Designing a minibinder for a phage antirepressor protein

The starting design was a helical minibinder of 63 residues, modelled against a phage antirepressor N-terminal domain-containing protein from Bacillaceae.

Target sequence: MTKQTIVDVPEQKVVAVEKQLVNFNGAEIMAVKANDEKIYVGVKWVCKGIGLSADQMRNERRKIQSDLVLNKGGSNLTLPTNSGIQEVLCIELNYLPLWLAKISITPNMRSNQ

Starting binder sequence: MSEEEFERRKRFIVDLLKFFLQQFSLEALEKVRDRFDNDPDFNEYLTEDRKEVLREVIRRKRQ

Computed backbone of the complex, before any changes:
């Protein structure tokens, strides 16, 4: 029995091709070139450089993944880490300034006295 | 969080924003400016210092 095969081009998964830790003001920032020829930046490294807590970092990841503009630039990339190969959330360079503009730093919002 | 740590976090964000924006083309920067100016979702977090960084980078690229 012969099945007729439809030729598909599988959607190309975005994967890291090259990575580099860049020092910026005492923090390490992960920059990643992917197979789509785009440059990505690791979200957790930026958050750690700012000094965000784990809960704050989780909130920023959720924001990137749910925001209608930012999610177009967000991608989980597979990177070798000290704990082995892991998927880490990265943001495409062209979307990075938009996320940086929206990063929540934990307030000490001054309440009414 | 102390006022000093809060100001350090603000400065880090501004400096990092400037670092990456300086690498953008003028066309890309103008798209970012349009987003900053016209997207109401930015207003809660978008401070004047973050807006001023973008204006300065655009000004320098037009020189």
């Amino acid at each position: 029995m012969t099945k007729q095969t439809i030729v598909d081009v599988p959607e190309q998964k975005v994967v890291a091709v090259e990575k580099q830790l860049v020092n910026f003001n005492g923090a390490e920032i992960m920059a990643v070139k992917a197979n789509d020829e785009k440059i990505y930046v690791g979200v957790k490294w930026v958050c750690k450089g700012i000094g965000l807590s784990a809960d704050q970092m989780r909130n920023e990841r959720r924001k990137i993944q749910s925001d209608l503009v930012l999610n177009k630039g967000g991608s989980n990339l597979t990177l070798p880490t000290n704990s082995g190969i892991q998927e880490v959330l990265c943001i495409e360079l062209n979307y990075l300034p938009l996320w940086l503009a929206k990063i929540s730093i934990t307030p000490n919002m001054r309440s009414n006295q | 969080m102390s006022e000093e740590e809060f100001e350090r976090r603000k400065r880090f964000i501004v400096d990092l924003l400037k670092f990456f924006l300086q690498q953008f083309s003028l066309e890309a920067l103008e798209k970012v400016r349009d987003r900053f100016d016209n997207d109401p979702d930015f207003n809660e977090y978008l401070t004047e210092d973050r807006k001023e960084v973008l204006r300065e980078v655009i000004r320098r690229k037009r020189q």

The binder's first helix lay along a largely hydrophobic stretch of the target that included Phe24, Ile50, Pro97, Leu100 and Ile105. Its second helix and the following loop covered the target's Leu98, Ala101 and Lys102, while Arg50 on its third helix hydrogen-bonded to the target backbone nearby.

Every structure and every effect on binding here came from computational prediction, so they are plausible estimates rather than measurements. Each step mutated the binder and compared the result with the reference, meaning the best design up to that point.

Step 1. With Phe19→Tyr and Ala28→Lys, predicted affinity was much higher, and this design became the reference. On the first helix, Tyr19 kept the old ring's contact with the target's Phe24. On the second, Lys28 hydrogen-bonded to the target's Asn94, where alanine had made no lasting contact. The binder's Arg8 and Asp15 also gained hydrogen bonds. Added polar contacts plausibly helped, though neither mutation could be credited separately.

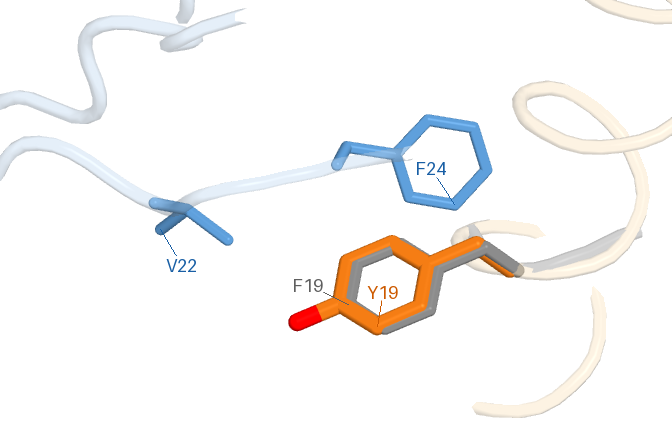
Phe19→Tyr beside the target's Val22 and Phe24, with the old side chain gray, the new one orange and target residues blue. Only one of the repeated predictions is pictured each time, with dashes for its possible hydrogen bonds; the text counts only contacts that most of the models share.

Step 2. Tyr45→Leu, in the loop after the second helix, was expected to reduce affinity and was dropped. Tyrosine had rested against the target's Lys102, whereas leucine only grazed Lys102 and Arg110. A broad ring may have suited the lysine's long hydrocarbon stem better.

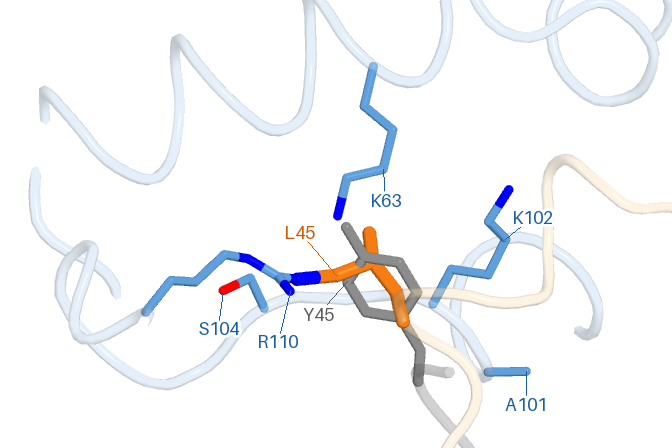
Tyr45→Leu with the target's Ala101, Lys102 and Arg110.

Step 3. Phe42→Ile, in the same loop, was predicted to boost binding and was carried forward. Isoleucine kept the target's Leu98 and Lys102 but gave up Ala101. Several neighbouring contacts went too, while the binder's Ile13 reached the target's Leu100, Val32 reached Pro97, and Arg9 hydrogen-bonded to the backbone of Ile105. The smaller hydrophobic side chain perhaps let the helices settle differently.

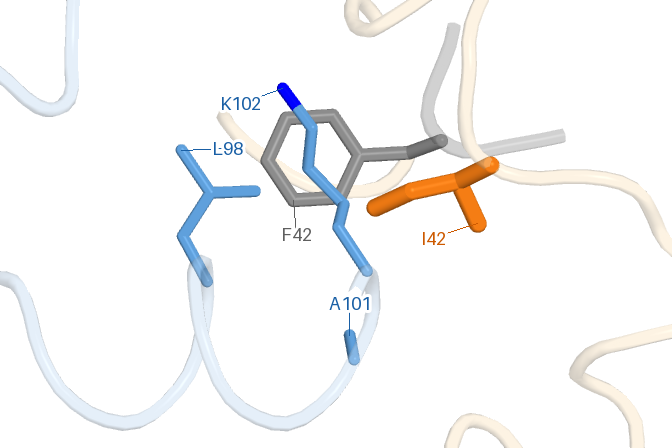
Phe42→Ile with the target's Leu98, Ala101 and Lys102.

Step 4. Ile42→Asp gave lower predicted affinity, so isoleucine stayed. Aspartate held neither of the target's Leu98 and Lys102, and the new contacts of the binder's Ile13 and Val32 disappeared. Despite the nearby positive charge, this spot seemed to favor a hydrophobic side chain.

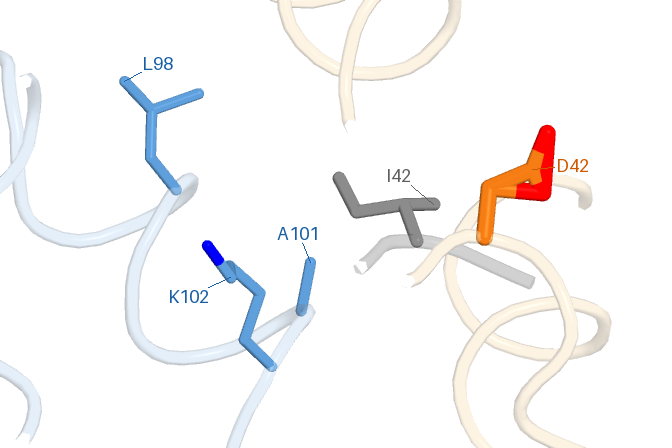
Ile42→Asp with the target's Leu98, Ala101 and Lys102.

Step 5. Leu17→Tyr with Tyr45→Leu was predicted to diminish binding sharply and was set aside. Tyr17, on the first helix, met the target's Pro97 and Leu100 just as leucine had. Leu45 touched the target's Lys102, which Tyr45 no longer did in this reference. The binder's Arg9 lost its hold on the target's Ile105, but the contacts did not readily explain so large a drop.

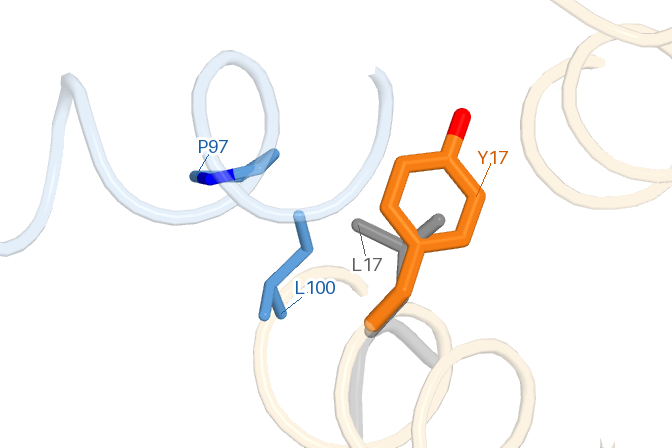
Leu17→Tyr with the target's Pro97 and Leu100.

Step 6. Arg9→Leu and Lys28→Tyr together were expected to reduce affinity greatly, and the reference stood. Arg9, on the first helix, had lain against the target's Ile50 and Ile105 and hydrogen-bonded to the backbone of Gly51 and Ile105; Lys28 had only brushed Asn94. Leucine's side chain cannot form such bonds, but the variant could not be placed reliably, leaving the cause uncertain.

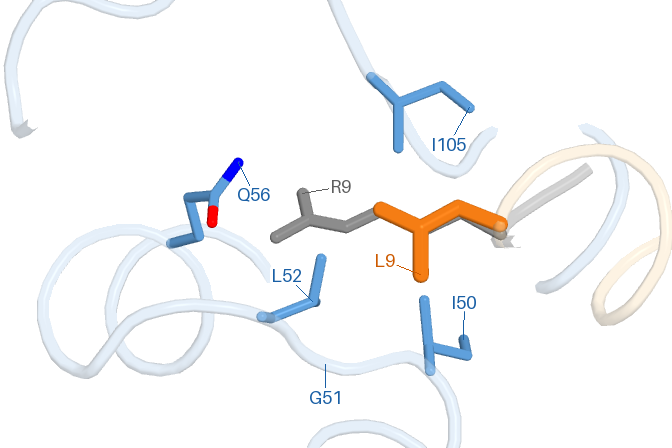
Arg9→Leu with the target's Ile50, Gly51 and Ile105.

Step 7. Arg35→Tyr, on the second helix, left predicted affinity about the same and was not adopted. Arginine had skimmed the target's Val69 and Leu98, whereas tyrosine sat against both and against Lys102. The binder's Met1, Phe20 and Phe24 lost contacts, which may have offset the local gain.

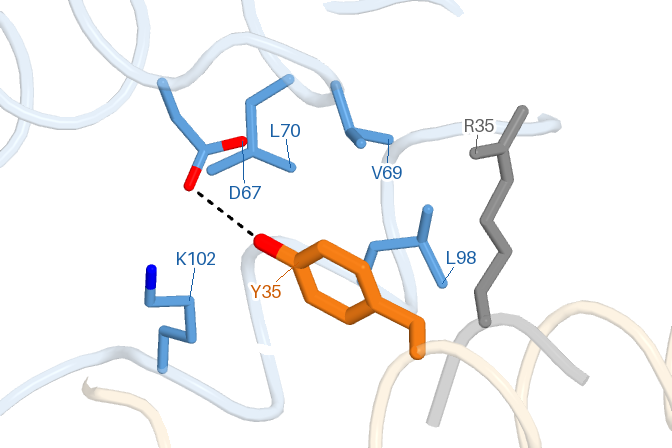
Arg35→Tyr with the target's Val69, Leu98 and Lys102.

Step 8. Predicted affinity was lower with Arg9→Lys and Ile42→Ala, and neither was kept. Lys9 preserved the hydrogen bond to the target's Gly51 but not the one to Ile105. Ala42 fell short of the target's Leu98 and Lys102, as aspartate had. Either loss could have contributed.

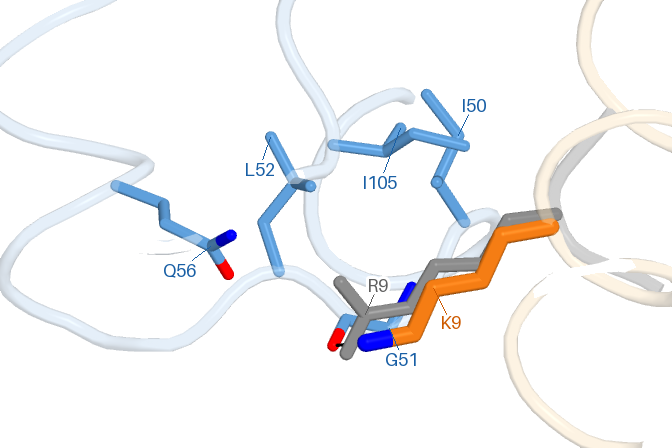
Arg9→Lys with the target's Ile50, Gly51 and Ile105.

Step 9. Arg35→Tyr with Arg50→Met was expected to enhance affinity, making this the new reference. Tyr35 again covered the target's Val69, Leu98 and Lys102, and now hydrogen-bonded to Lys102. Met50 stayed against the target's Ala101 but gave up arginine's bonds to the backbone of Leu100, Ala101 and Ile103. Since Tyr35 alone had been neutral, Met50 made the difference, at least alongside it. An uncharged side chain may have sat more easily against this hydrophobic patch.

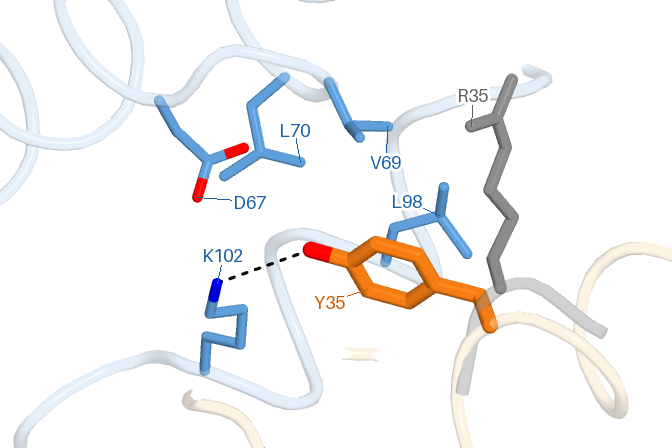
Arg35→Tyr with the target's Val69, Leu98 and Lys102.

Step 10. Ile13→Trp and Asp39→Tyr gave much lower predicted affinity and were discarded. Ile13 had nestled among the target's Ile50, Leu100 and Ile103; tryptophan kept only Leu100, hydrogen-bonding to its backbone. In the loop, Asp39 had formed a salt bridge with the target's Lys102, despite lying near the like-charged Asp67, while tyrosine found no steady partner. Both excess bulk and the lost charge were plausible causes.

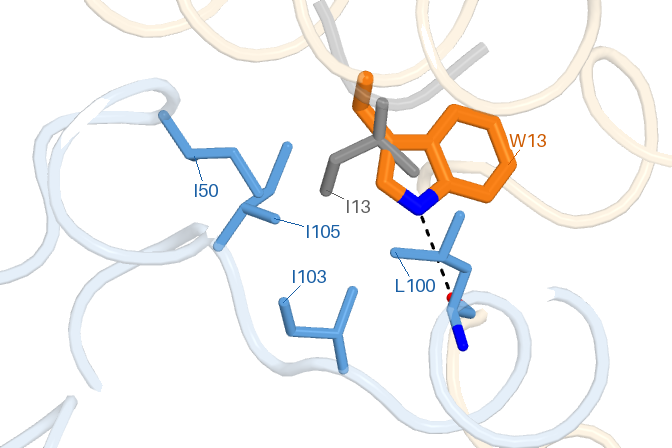
Ile13→Trp with the target's Ile50, Leu100 and Ile103.

Step 11. The pair Phe36→Val and Tyr45→Ile was predicted to diminish binding strongly, so the reference remained. On the second helix, valine no longer reached the target's Ala101 as phenylalanine had. Ile45 still touched the target's Lys102, but the binder's Tyr35 lost that lysine. Removing both rings may have loosened this side of the interface.

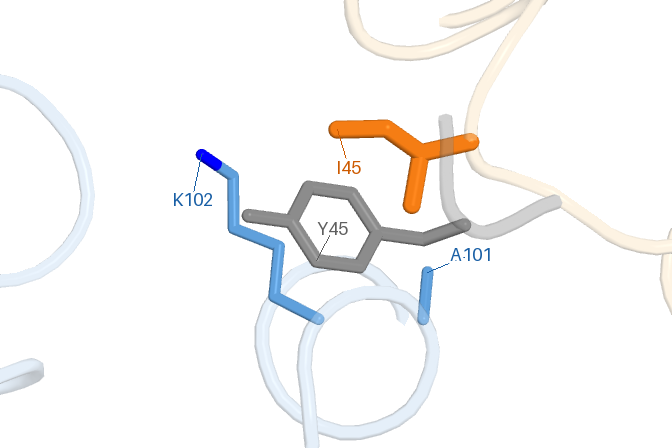
Tyr45→Ile with the target's Ala101 and Lys102, the old binder laid onto the new pose.

Step 12. With Arg9→Lys and Phe20→Met, predicted affinity was essentially unchanged, and the pair was not retained. Lys9 kept the target's Ile50 and the bond to Gly51 but lost Ile105. Met20, on the first helix, covered the target's Leu93 and Leu96 as phenylalanine had. Both mutations preserved the general chemistry, and lysine's apparent tolerance here pointed toward Ala42 as the likelier problem in step 8.

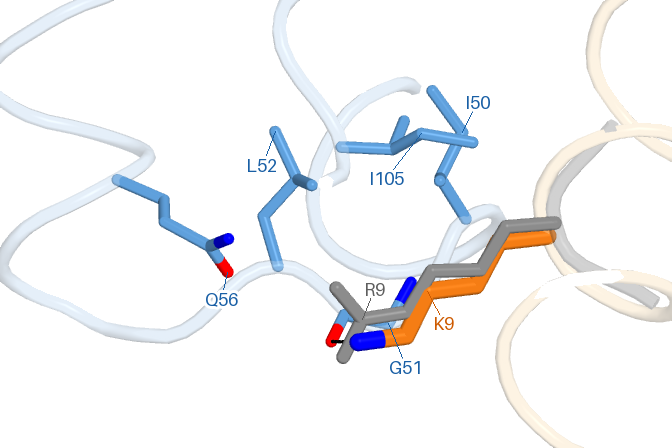
Arg9→Lys with the target's Ile50, Gly51 and Ile105.

Step 13. Leu16→Ile and Leu21→Arg, both on the first helix, were expected to reduce affinity severely and were left behind. Leu16 had touched the target's Phe24, Val46 and Leu100, and Leu21 its Pro97. The variant had no trustworthy pose, so one could only infer that earlier branching at 16, a charge at 21, or both disturbed this hydrophobic face.

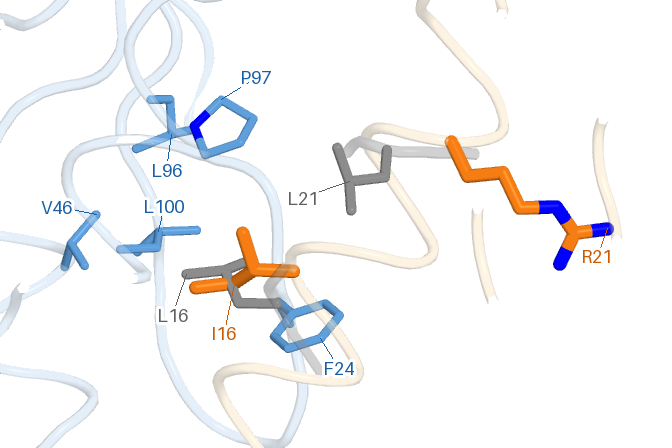
Leu16→Ile and Leu21→Arg with the target's Phe24, Val46, Pro97 and Leu100, the variant laid onto the earlier design's pose.

Step 14. Predicted affinity was far lower with Tyr19→Phe and Tyr35→Asn, so both tyrosines stayed. Phe19 still met the target's Phe24. Asn35 retained only the target's Leu98, losing Val69, Lys102 and the hydrogen bond. That made position 35 the more obvious suspect, though it was not isolated.

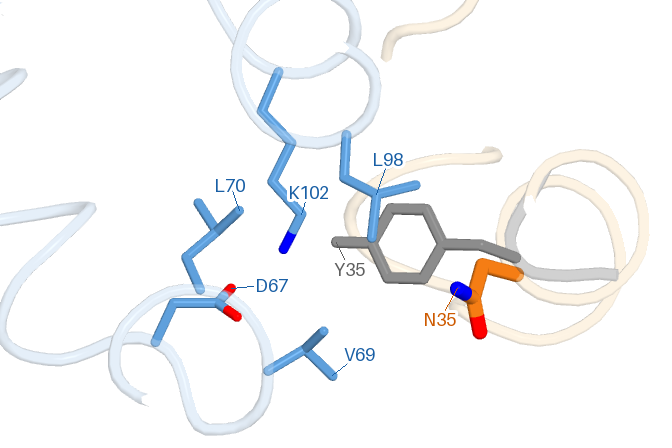
Tyr35→Asn with the target's Val69, Leu98 and Lys102.

Step 15. Tyr35→Leu alone was predicted to diminish binding greatly and was not kept. Like asparagine, leucine reached only the target's Leu98, and the binder's Val32 again lost that residue. Hydrophobicity was apparently not enough: this reference seemed to need tyrosine's reach and hydrogen bond.

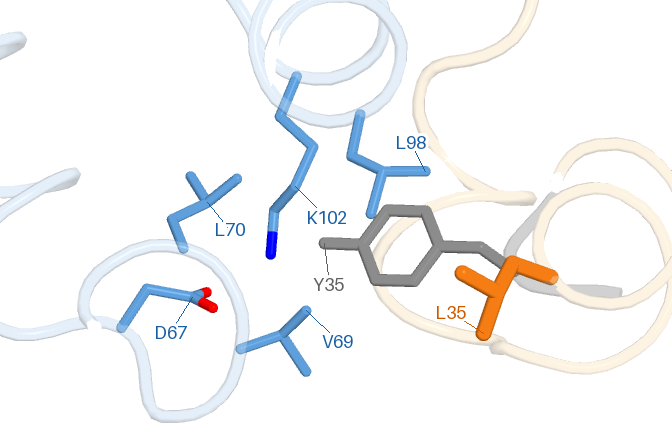
Tyr35→Leu with the target's Val69, Leu98 and Lys102.

Step 16. Phe12→His, on the first helix, made little difference to predicted affinity, and phenylalanine stayed. Histidine kept the target's Phe24, Gly49 and Ile50 while letting go of Asn25 and Ala27. A smaller, more polar ring seemed adequate here.

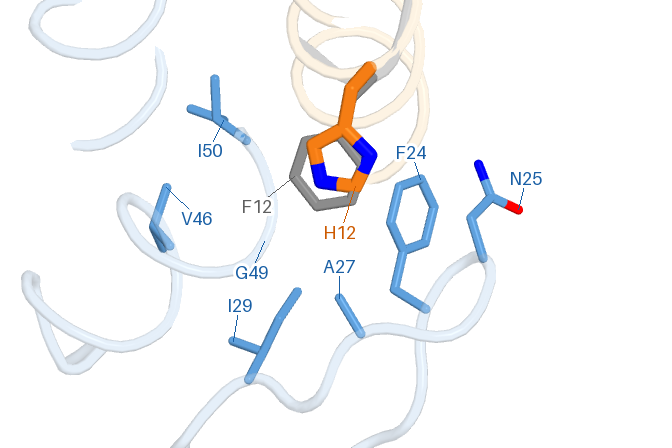
Phe12→His with the target's Phe24, Asn25, Ala27, Gly49 and Ile50.

Step 17. Arg9→Tyr with Tyr35→Leu gave much lower predicted affinity and was dropped. The mutations removed side chains that had hydrogen-bonded to the target's Gly51, Ile105 and Lys102, and no dependable pose emerged. Leu35 had been costly by itself, so the share due to Tyr9 was unclear.

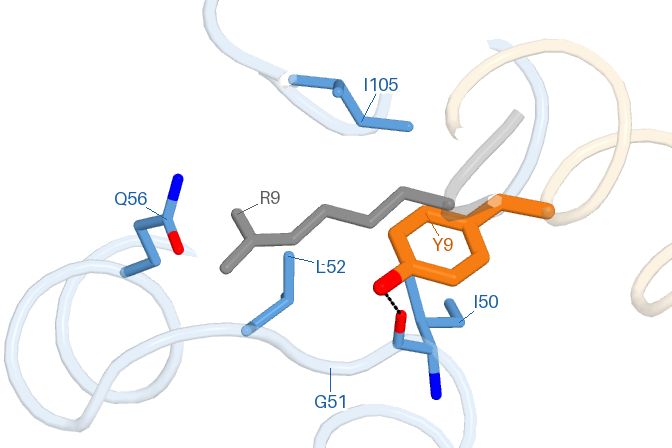
Arg9→Tyr with the target's Ile50, Gly51 and Ile105.

Step 18. Phe24→Met, in the binder's loop between its first two helices, was expected to reduce affinity substantially and was not adopted. Methionine kept the target's Leu93 and Asn94 but lost Pro97, and the binder's Lys28 lost its hydrogen bond to Asn94. A flat ring against the proline probably steadied this corner better than a flexible chain.

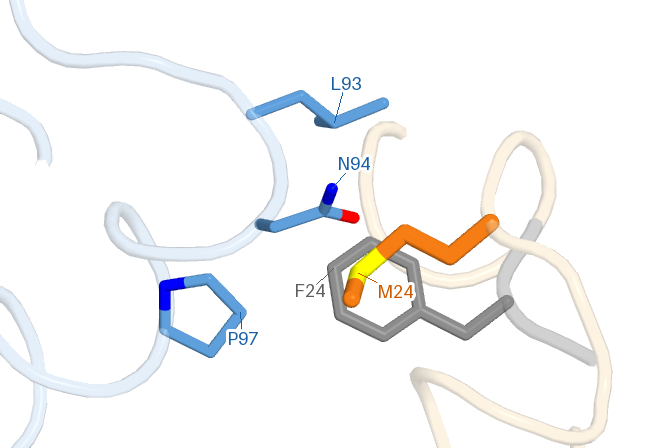
Phe24→Met with the target's Leu93, Asn94 and Pro97.

The best design overall was the one from step 9, carrying Phe19→Tyr, Ala28→Lys, Arg35→Tyr, Phe42→Ile and Arg50→Met. Its predicted affinity was much higher than at the start, and its interface was modelled with confidence.

Final binder sequence: MSEEEFERRKRFIVDLLKYFLQQFSLEKLEKVRDYFDNDPDINEYLTEDMKEVLREVIRRKRQ

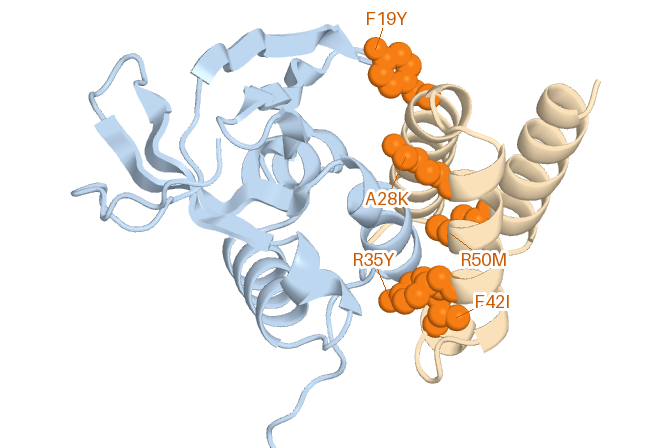
The whole final complex, with the target pale blue, the binder pale orange and side chains that differ from the start as orange spheres.

Taken together, the predictions favored a hydrophobic first helix, with the binder's Ile13, Leu16, Leu17 and Leu21 covering the target from Ile50 to Pro97. They favored keeping a ring at binder position 24, and tolerated histidine at 12 and, in combination, methionine at 20. At the edges, they favored a long, positive side chain at binder position 9 for the target's backbone, and Tyr19 together with a Lys28 that reached the target's Asn94.

Around the target's Leu98, Ala101 and Lys102, the preferred binder had tyrosine at 35 together with methionine at 50, a medium-sized hydrophobic residue at 42, and Phe36, Asp39 and Tyr45 left in place. The clearest things to avoid were leucine at 35 or 45, aspartate at 42 and methionine at 24. Bulky rings at 13 or 17, arginine at 21 and an uncharged residue at 9 also looked unfavorable, though that evidence came only from paired mutations.